Nanobody substitutions against a LytR/AlgR family response regulator

The surface covered by the starting nanobody is a patch of strands and loops, with a tyrosine, a methionine and a leucine among charged and polar side chains. It belongs to a LytR/AlgR family response regulator transcription factor from Cytophagales, possibly a single domain of that protein. Nothing here is measured in a lab: structures and outcomes alike are computed.

Target: MVKINIRDIEYIESLEDYIRIHLMGSKPVMTLMPIKKAVEKLPSGKLKWIHRSYVVRIDQVKAIGKRKVVLASGKELPVGESYEGFNKEWMHA

Starting nanobody: EVQLVESGGGVVQPGGSLRLSCAASGSRLGVLVTAWYRQAPGKQRELVALIFNADTAESADSVKGRFTISRVNAKDTVYLQMNSLRPEDTALYYCYMETEEGGKYIKYWGQGTLVTVSS

Predicted structure:
Amino acid sequence: MVKINIRDIEYIESLEDYIRIHLMGSKPVMTLMPIKKAVEKLPSGKLKWIHRSYVVRIDQVKAIGKRKVVLASGKELPVGESYEGFNKEWMHA
Amino acid sequence: EVQLVESGGGVVQPGGSLRLSCAASGSRLGVLVTAWYRQAPGKQRELVALIFNADTAESADSVKGRFTISRVNAKDTVYLQMNSLRPEDTALYYCYMETEEGGKYIKYWGQGTLVTVSS
């Protein structure tokens, strides 16, 4: 089991057969695990789903656009159709 | 850029063994994943085994205990050792590599090597 400090997580990406956990200031960590299981193992409240394949750390979202978020790193990630509520919640927070 | 060439496929009897090789050429900077996939006729391509960049190797549940992926760090070769082969292992086997190049993740596939398990 790979130990990951949640403060280091920028976002988690589901790839078809494995996940990639993107860390701030470090190379990503990959593991052969469904993204849902990985998220269940992490403390809640800091991470939010924005797409069936993406979970982001909320305080790293710098901006939002049409069905996307922009992270402080400059990375752009898609917001899934079923997740459009995230953009509205983020703007009113 | 990476080019992948598989070899070692062939016809083998059930219970037999085979070792597949994948020769990688080109730049290997930024390699994150090296893997073997397979695709049987009429089925979706599926992961068989992989190595993450820290030499952590894992096999899919369907082949766990029978197939082992390995890499020789001083050589540009990735192997798949297949033991206790079954007819359902018959497939075209592909070498796969994912790299991070200039902030982008790039996927490379080989052409495949055929494994047939039959009496």

Numbering runs sequentially along each chain, without an antibody scheme. All substitutions are in the binder. Each variant is made from, and compared with, the best design so far, called the reference.

1. E58Q + E98D. In CDR2, E58 rests against target L32; in CDR3, E98 hydrogen-bonds to target Y18 and forms a salt bridge with R20. Is this variant predicted to improve on the start? Prediction: yes, an improvement, and it becomes the reference. Q58 keeps its contact, D98 retains its bonds and also packs against Y18, and binder Y96 now meets that ring. Closer packing around Y18 may help, though neither substitution is tested alone.

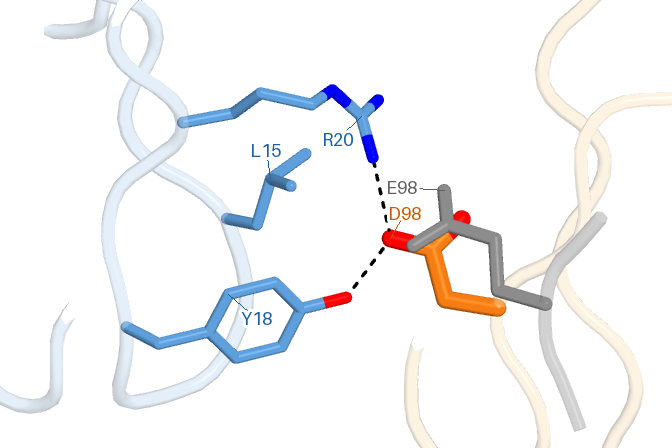
E98D beside target L15, Y18 and R20, with the old side chain gray, the new one orange and target residues blue. These views use one predicted model apiece and draw its polar contacts as dashes; the discussion ignores those that don't recur across predictions.

2. F52L + Y96R. F52 in CDR2 lies against target Y18, M30, T31 and L32, while Y96 in CDR3 touches E16 and hydrogen-bonds to Y18. Is the variant expected to bind less well than the reference? Prediction: yes, far less well. No reliable binding arrangement emerges. Losing aromatic packing around Y18 is a plausible cause, but either substitution could be responsible.

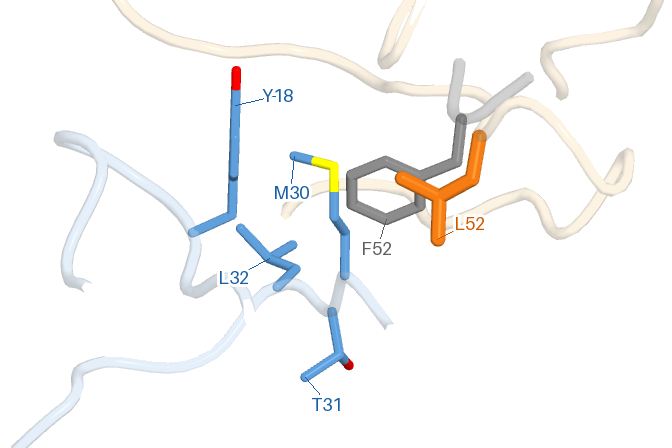
F52L with target Y18, M30, T31 and L32.

3. D98L + Y105D. D98 engages target Y18 and R20, and Y105, also in CDR3, leans on R20 and H22. Does the pair improve or worsen modelled binding? Prediction: it improves it, and both are carried forward. L98 packs against Y18, while D105 takes over the salt bridge to R20 despite nearby target E13. Binder L50 gains contact with Y18 as Y96 loses it. The division of labor seems suitable: a nonpolar side chain for the ring, an acid for the arginine.

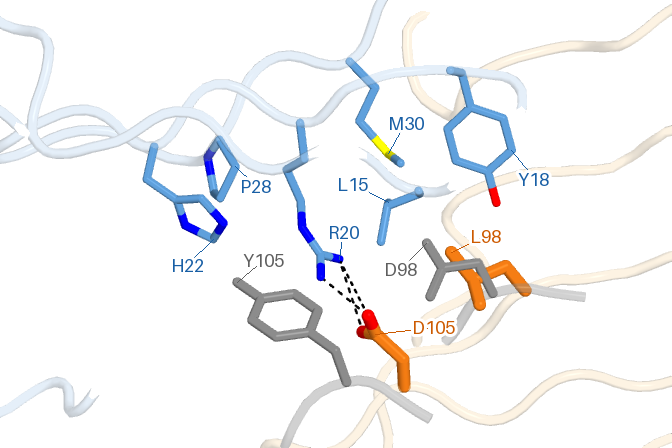
D98L and Y105D with target L15, Y18, R20, H22, P28 and M30.

4. N53D. This CDR2 asparagine has no lasting contact with the target. Is the substitution likely to strengthen binding? Prediction: no, it is probably neutral, and the reference stands. Aspartate makes no consistent contact either, so the added charge presumably has little to act on.

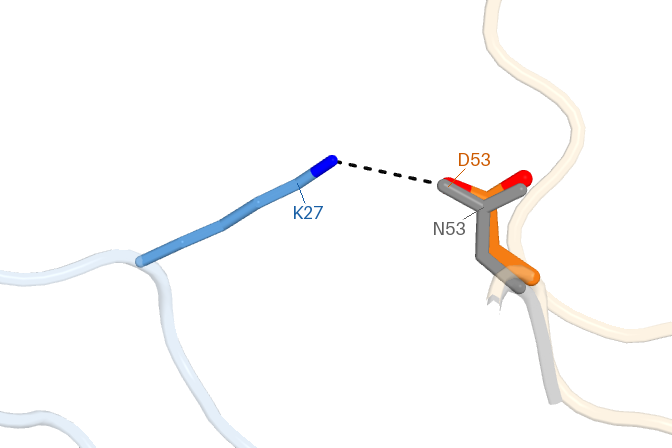
N53D near target K27.

5. L50G. L50 in CDR2 sits against target Y18. What does removing its side chain do to predicted affinity? Prediction: it raises it, giving a new reference. Glycine holds no contact itself, but binder L47 now reaches Y18, and N53 packs against target M30 and hydrogen-bonds to its backbone. Binder Y37 loses its hydrogen bond to D17. The leucine may have been keeping its neighbors from settling onto the target.

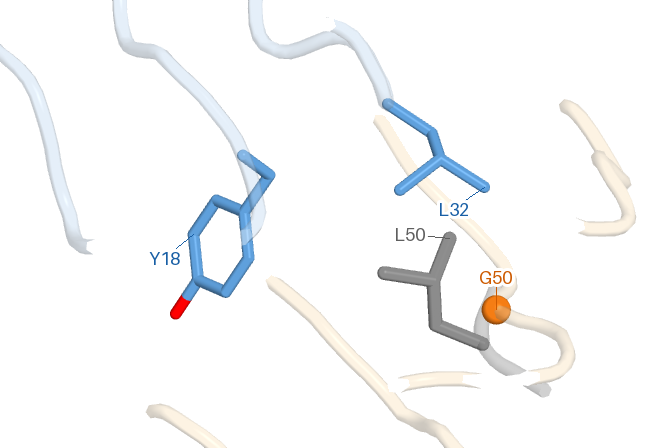
L50G with target Y18 and L32.

6. L32Y + F52I. Binder L32 in CDR1 touches target M30, and F52 spans target Y18, M30, T31 and L32. How does this variant compare with the reference? Prediction: it probably underperforms by a wide margin. The complex cannot be modelled with confidence. Isoleucine may not replace the broad face of F52, tyrosine may crowd M30, or both.

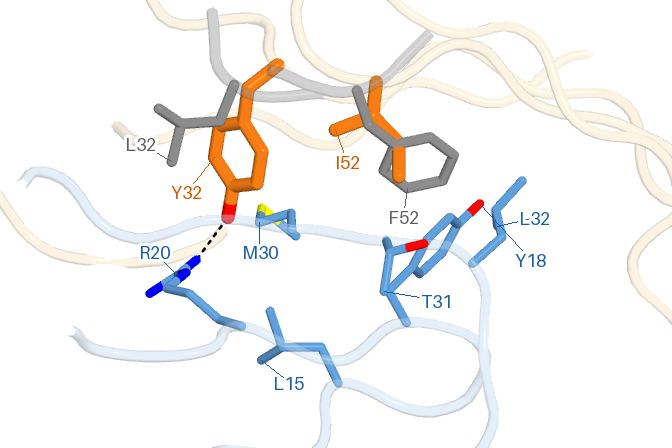
F52I and L32Y with target L15, Y18, R20, M30, T31 and L32.

7. A54G. A54 in CDR2 makes no regular contact with the target. Is this variant predicted to be an improvement? Prediction: no, it is roughly equal and is not kept. Glycine also stays clear of the target, suggesting that the methyl group contributes little.

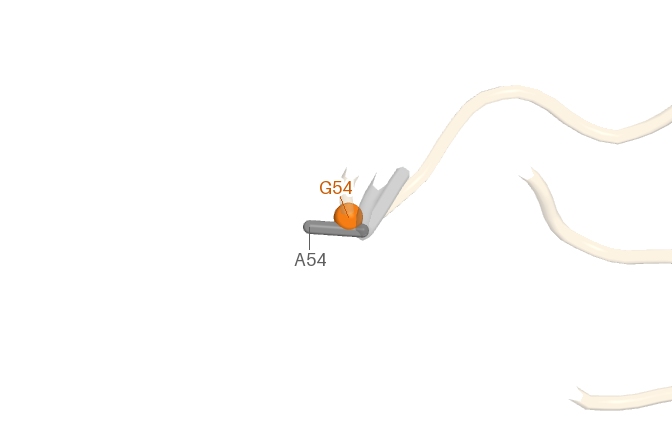
A54G, with no target residue close enough to draw.

8. N53I. N53 now touches target V29 and M30 and hydrogen-bonds to the M30 backbone. Is the variant expected to bind less well? Prediction: yes, less well, so asparagine stays. Isoleucine keeps only the packing on M30, although binder Y37 regains its bond to D17. This branched side chain apparently offers too little in exchange for the backbone bond and the V29 contact.

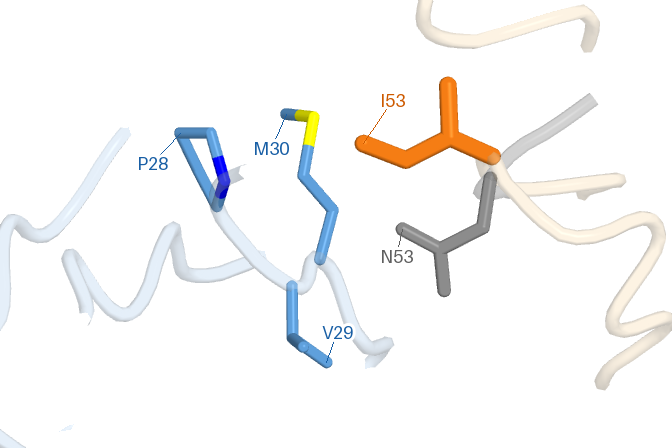
N53I with target P28, V29 and M30.

9. F52I + N53D + D105G. F52 covers target Y18 and the stretch from M30 to L32, N53 meets V29 and M30, and D105 pairs with R20. Does the combination improve or worsen modelled binding? Prediction: it worsens it greatly. No dependable complex is found. Removing both an aromatic ring and a salt bridge is probably costly, but the individual effects cannot be separated.

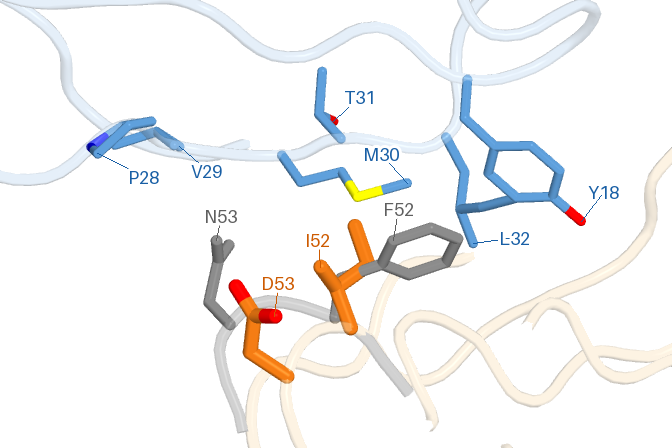
F52I and N53D with target Y18, P28, V29, M30, T31 and L32.

10. S59D + D105K. S59 in CDR2 only grazes target L32, and D105 pairs with R20 close to E13. Is this likely to strengthen binding? Prediction: no, it probably weakens it greatly. D59 still only brushes L32. K105 pairs with E13 and touches L15, but faces the positive R20, while binder E100 comes near the negative E13. Binder Y37 gains hydrogen bonds to D17 and Y18, yet L47, F52 and Q58 lose their packing on target D17, T31 and L32, respectively. The charge reversal may shift the whole binder, though S59D could contribute.

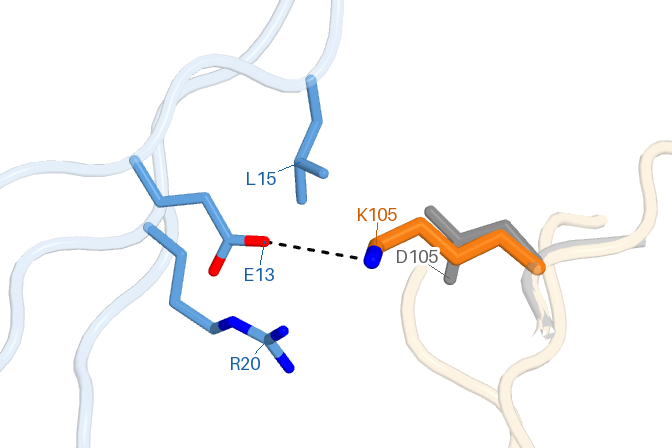
D105K with target E13, L15 and R20, the old binder laid onto the new pose.

11. D55A. D55 in CDR2 has no persistent partner on the target. What does the substitution do to predicted affinity? Prediction: it leaves it about the same, and the reference is unchanged. Alanine has no partner either. The bond from binder Y37 to target D17 returns without evident benefit.

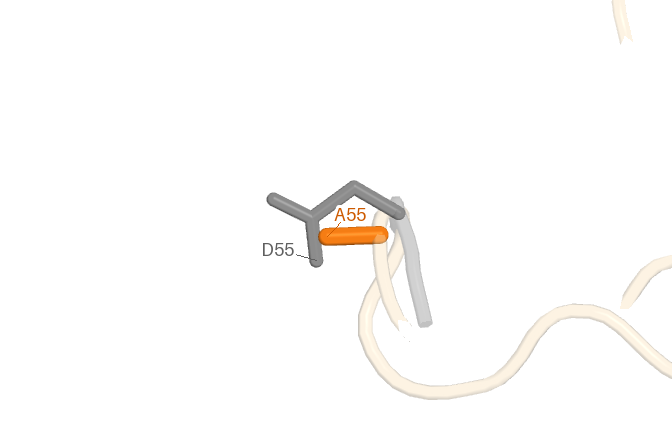
D55A, with no target residue within drawing range.

12. L29F. Binder L29 in CDR1 makes no sustained contact with the target. How does this variant compare with the reference? Prediction: it probably matches it, and is not adopted. Binder Y37 again bonds to D17, but the new ring finds nothing to pack against on the target, which may be why the extra bulk matters little.

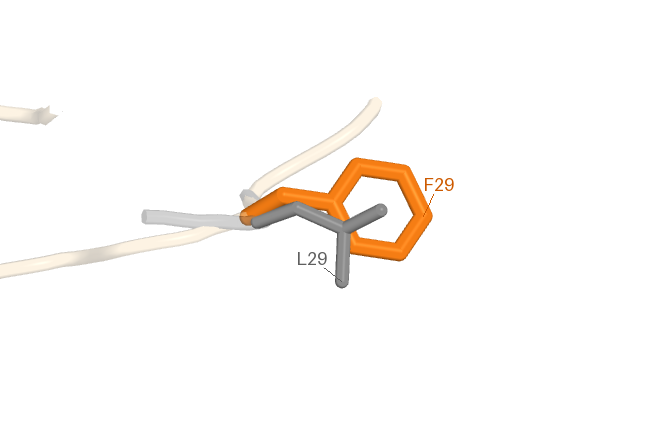
L29F, with no target residue near enough to show.

13. L29S + N53F + L98F. Binder L29 is off the interface, N53 meets target V29 and M30, and L98 touches Y18. Is this variant predicted to be an improvement? Prediction: yes, and it becomes the reference. S29 remains out of contact. F53 gives up the backbone bond but lies against K27 and M30, F98 reaches L15, Y18 and M30, and binder Y37 bonds to D17. Wider nonpolar coverage around M30 is a likely explanation, although no single substitution can take the credit.

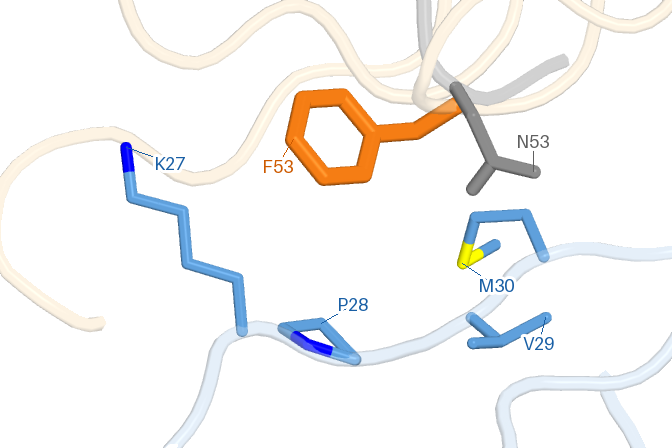
N53F with target K27, P28, V29 and M30.

14. L32F + S59T. Binder L32 rests on target M30, and S59 skims target L32. Is the variant expected to bind less well? Prediction: yes, far less well. F32 touches P28 as well as M30 and T59 remains peripheral, but binder F98 loses contact with Y18. The larger residue at 32 may disturb the neighboring packing, though a role for S59T is not excluded.

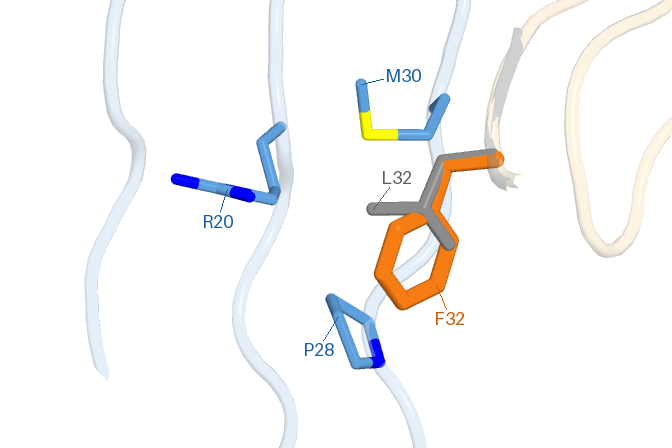
L32F with target R20, P28 and M30.

15. F53D + K107R. F53 lies against target K27 and M30, while K107 in CDR3 has no stable contact. Does the pair improve or worsen modelled binding? Prediction: neither; it looks neutral and is not kept. D53 touches M30 and hydrogen-bonds to its backbone, and R107 bonds to the backbone of target L15. These bonds may offset the loss of the ring.

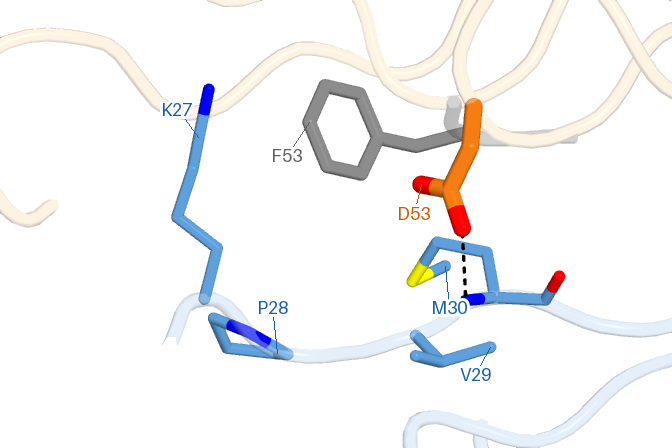
F53D with target K27, P28, V29 and M30.

16. F53D + A57P + F98L. F53 touches target K27 and M30, A57 in CDR2 has no steady partner, and F98 spans L15, Y18 and M30. Is this likely to strengthen binding? Prediction: no, it probably weakens it. D53 again bonds to the M30 backbone, P57 makes no lasting contact, and L98 keeps Y18 and M30 but loses L15. Reduced coverage at 98 is a plausible cause, although the proline and the absence of R107 also distinguish this variant from the previous one.

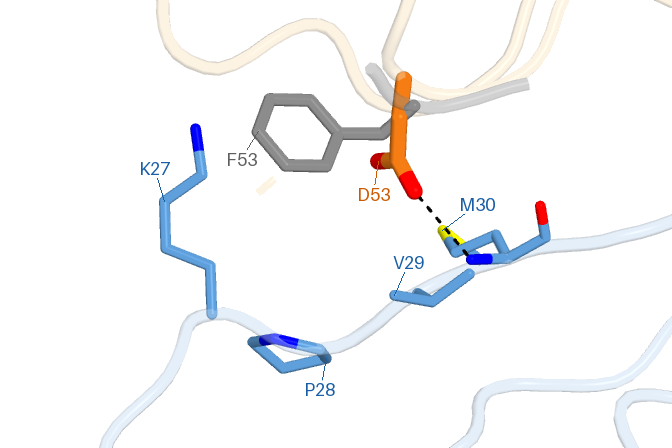
F53D with target K27, P28, V29 and M30.

The best design is variant 13, which differs from the start by L29S + L50G + N53F + E58Q + E98F + Y105D. Its interface is modelled with confidence, and it is predicted to bind far better than the starting nanobody.

Final sequence: EVQLVESGGGVVQPGGSLRLSCAASGSRSGVLVTAWYRQAPGKQRELVAGIFFADTAQSADSVKGRFTISRVNAKDTVYLQMNSLRPEDTALYYCYMFTEEGGKDIKYWGQGTLVTVSS

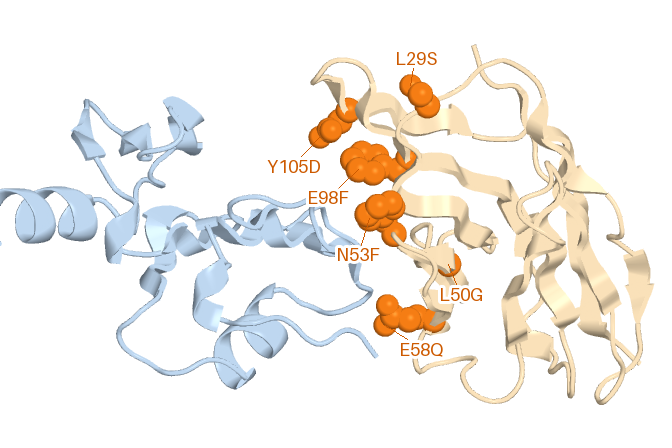
The final complex, with the target pale blue, the binder pale orange and side chains that differ from the start as orange spheres.

The predictions favor nonpolar and aromatic cover over target Y18 and M30, supplied by binder L32, V33, L47, F52, Y96 and F98, with glycine at 50 apparently leaving room for a closer fit. Around this core, binder Y37 hydrogen-bonds to target D17, Y96 to Y18, and Q58 to T31 and the L32 backbone. An acid at 105 is favored opposite target R20, even with E13 nearby. Position 53 seems to accept either a ring reaching K27 or a small polar side chain bonding to the M30 backbone, but isoleucine is disfavored.

The changes to avoid are replacing F52 with an aliphatic residue, putting an aromatic ring at binder 32, removing or reversing the charge at 105, and altering S59. Each appears only in variants predicted to be far worse, though always alongside other substitutions. The single substitutions tried at binder 29, 54 and 55, away from the contact surface, make little predicted difference.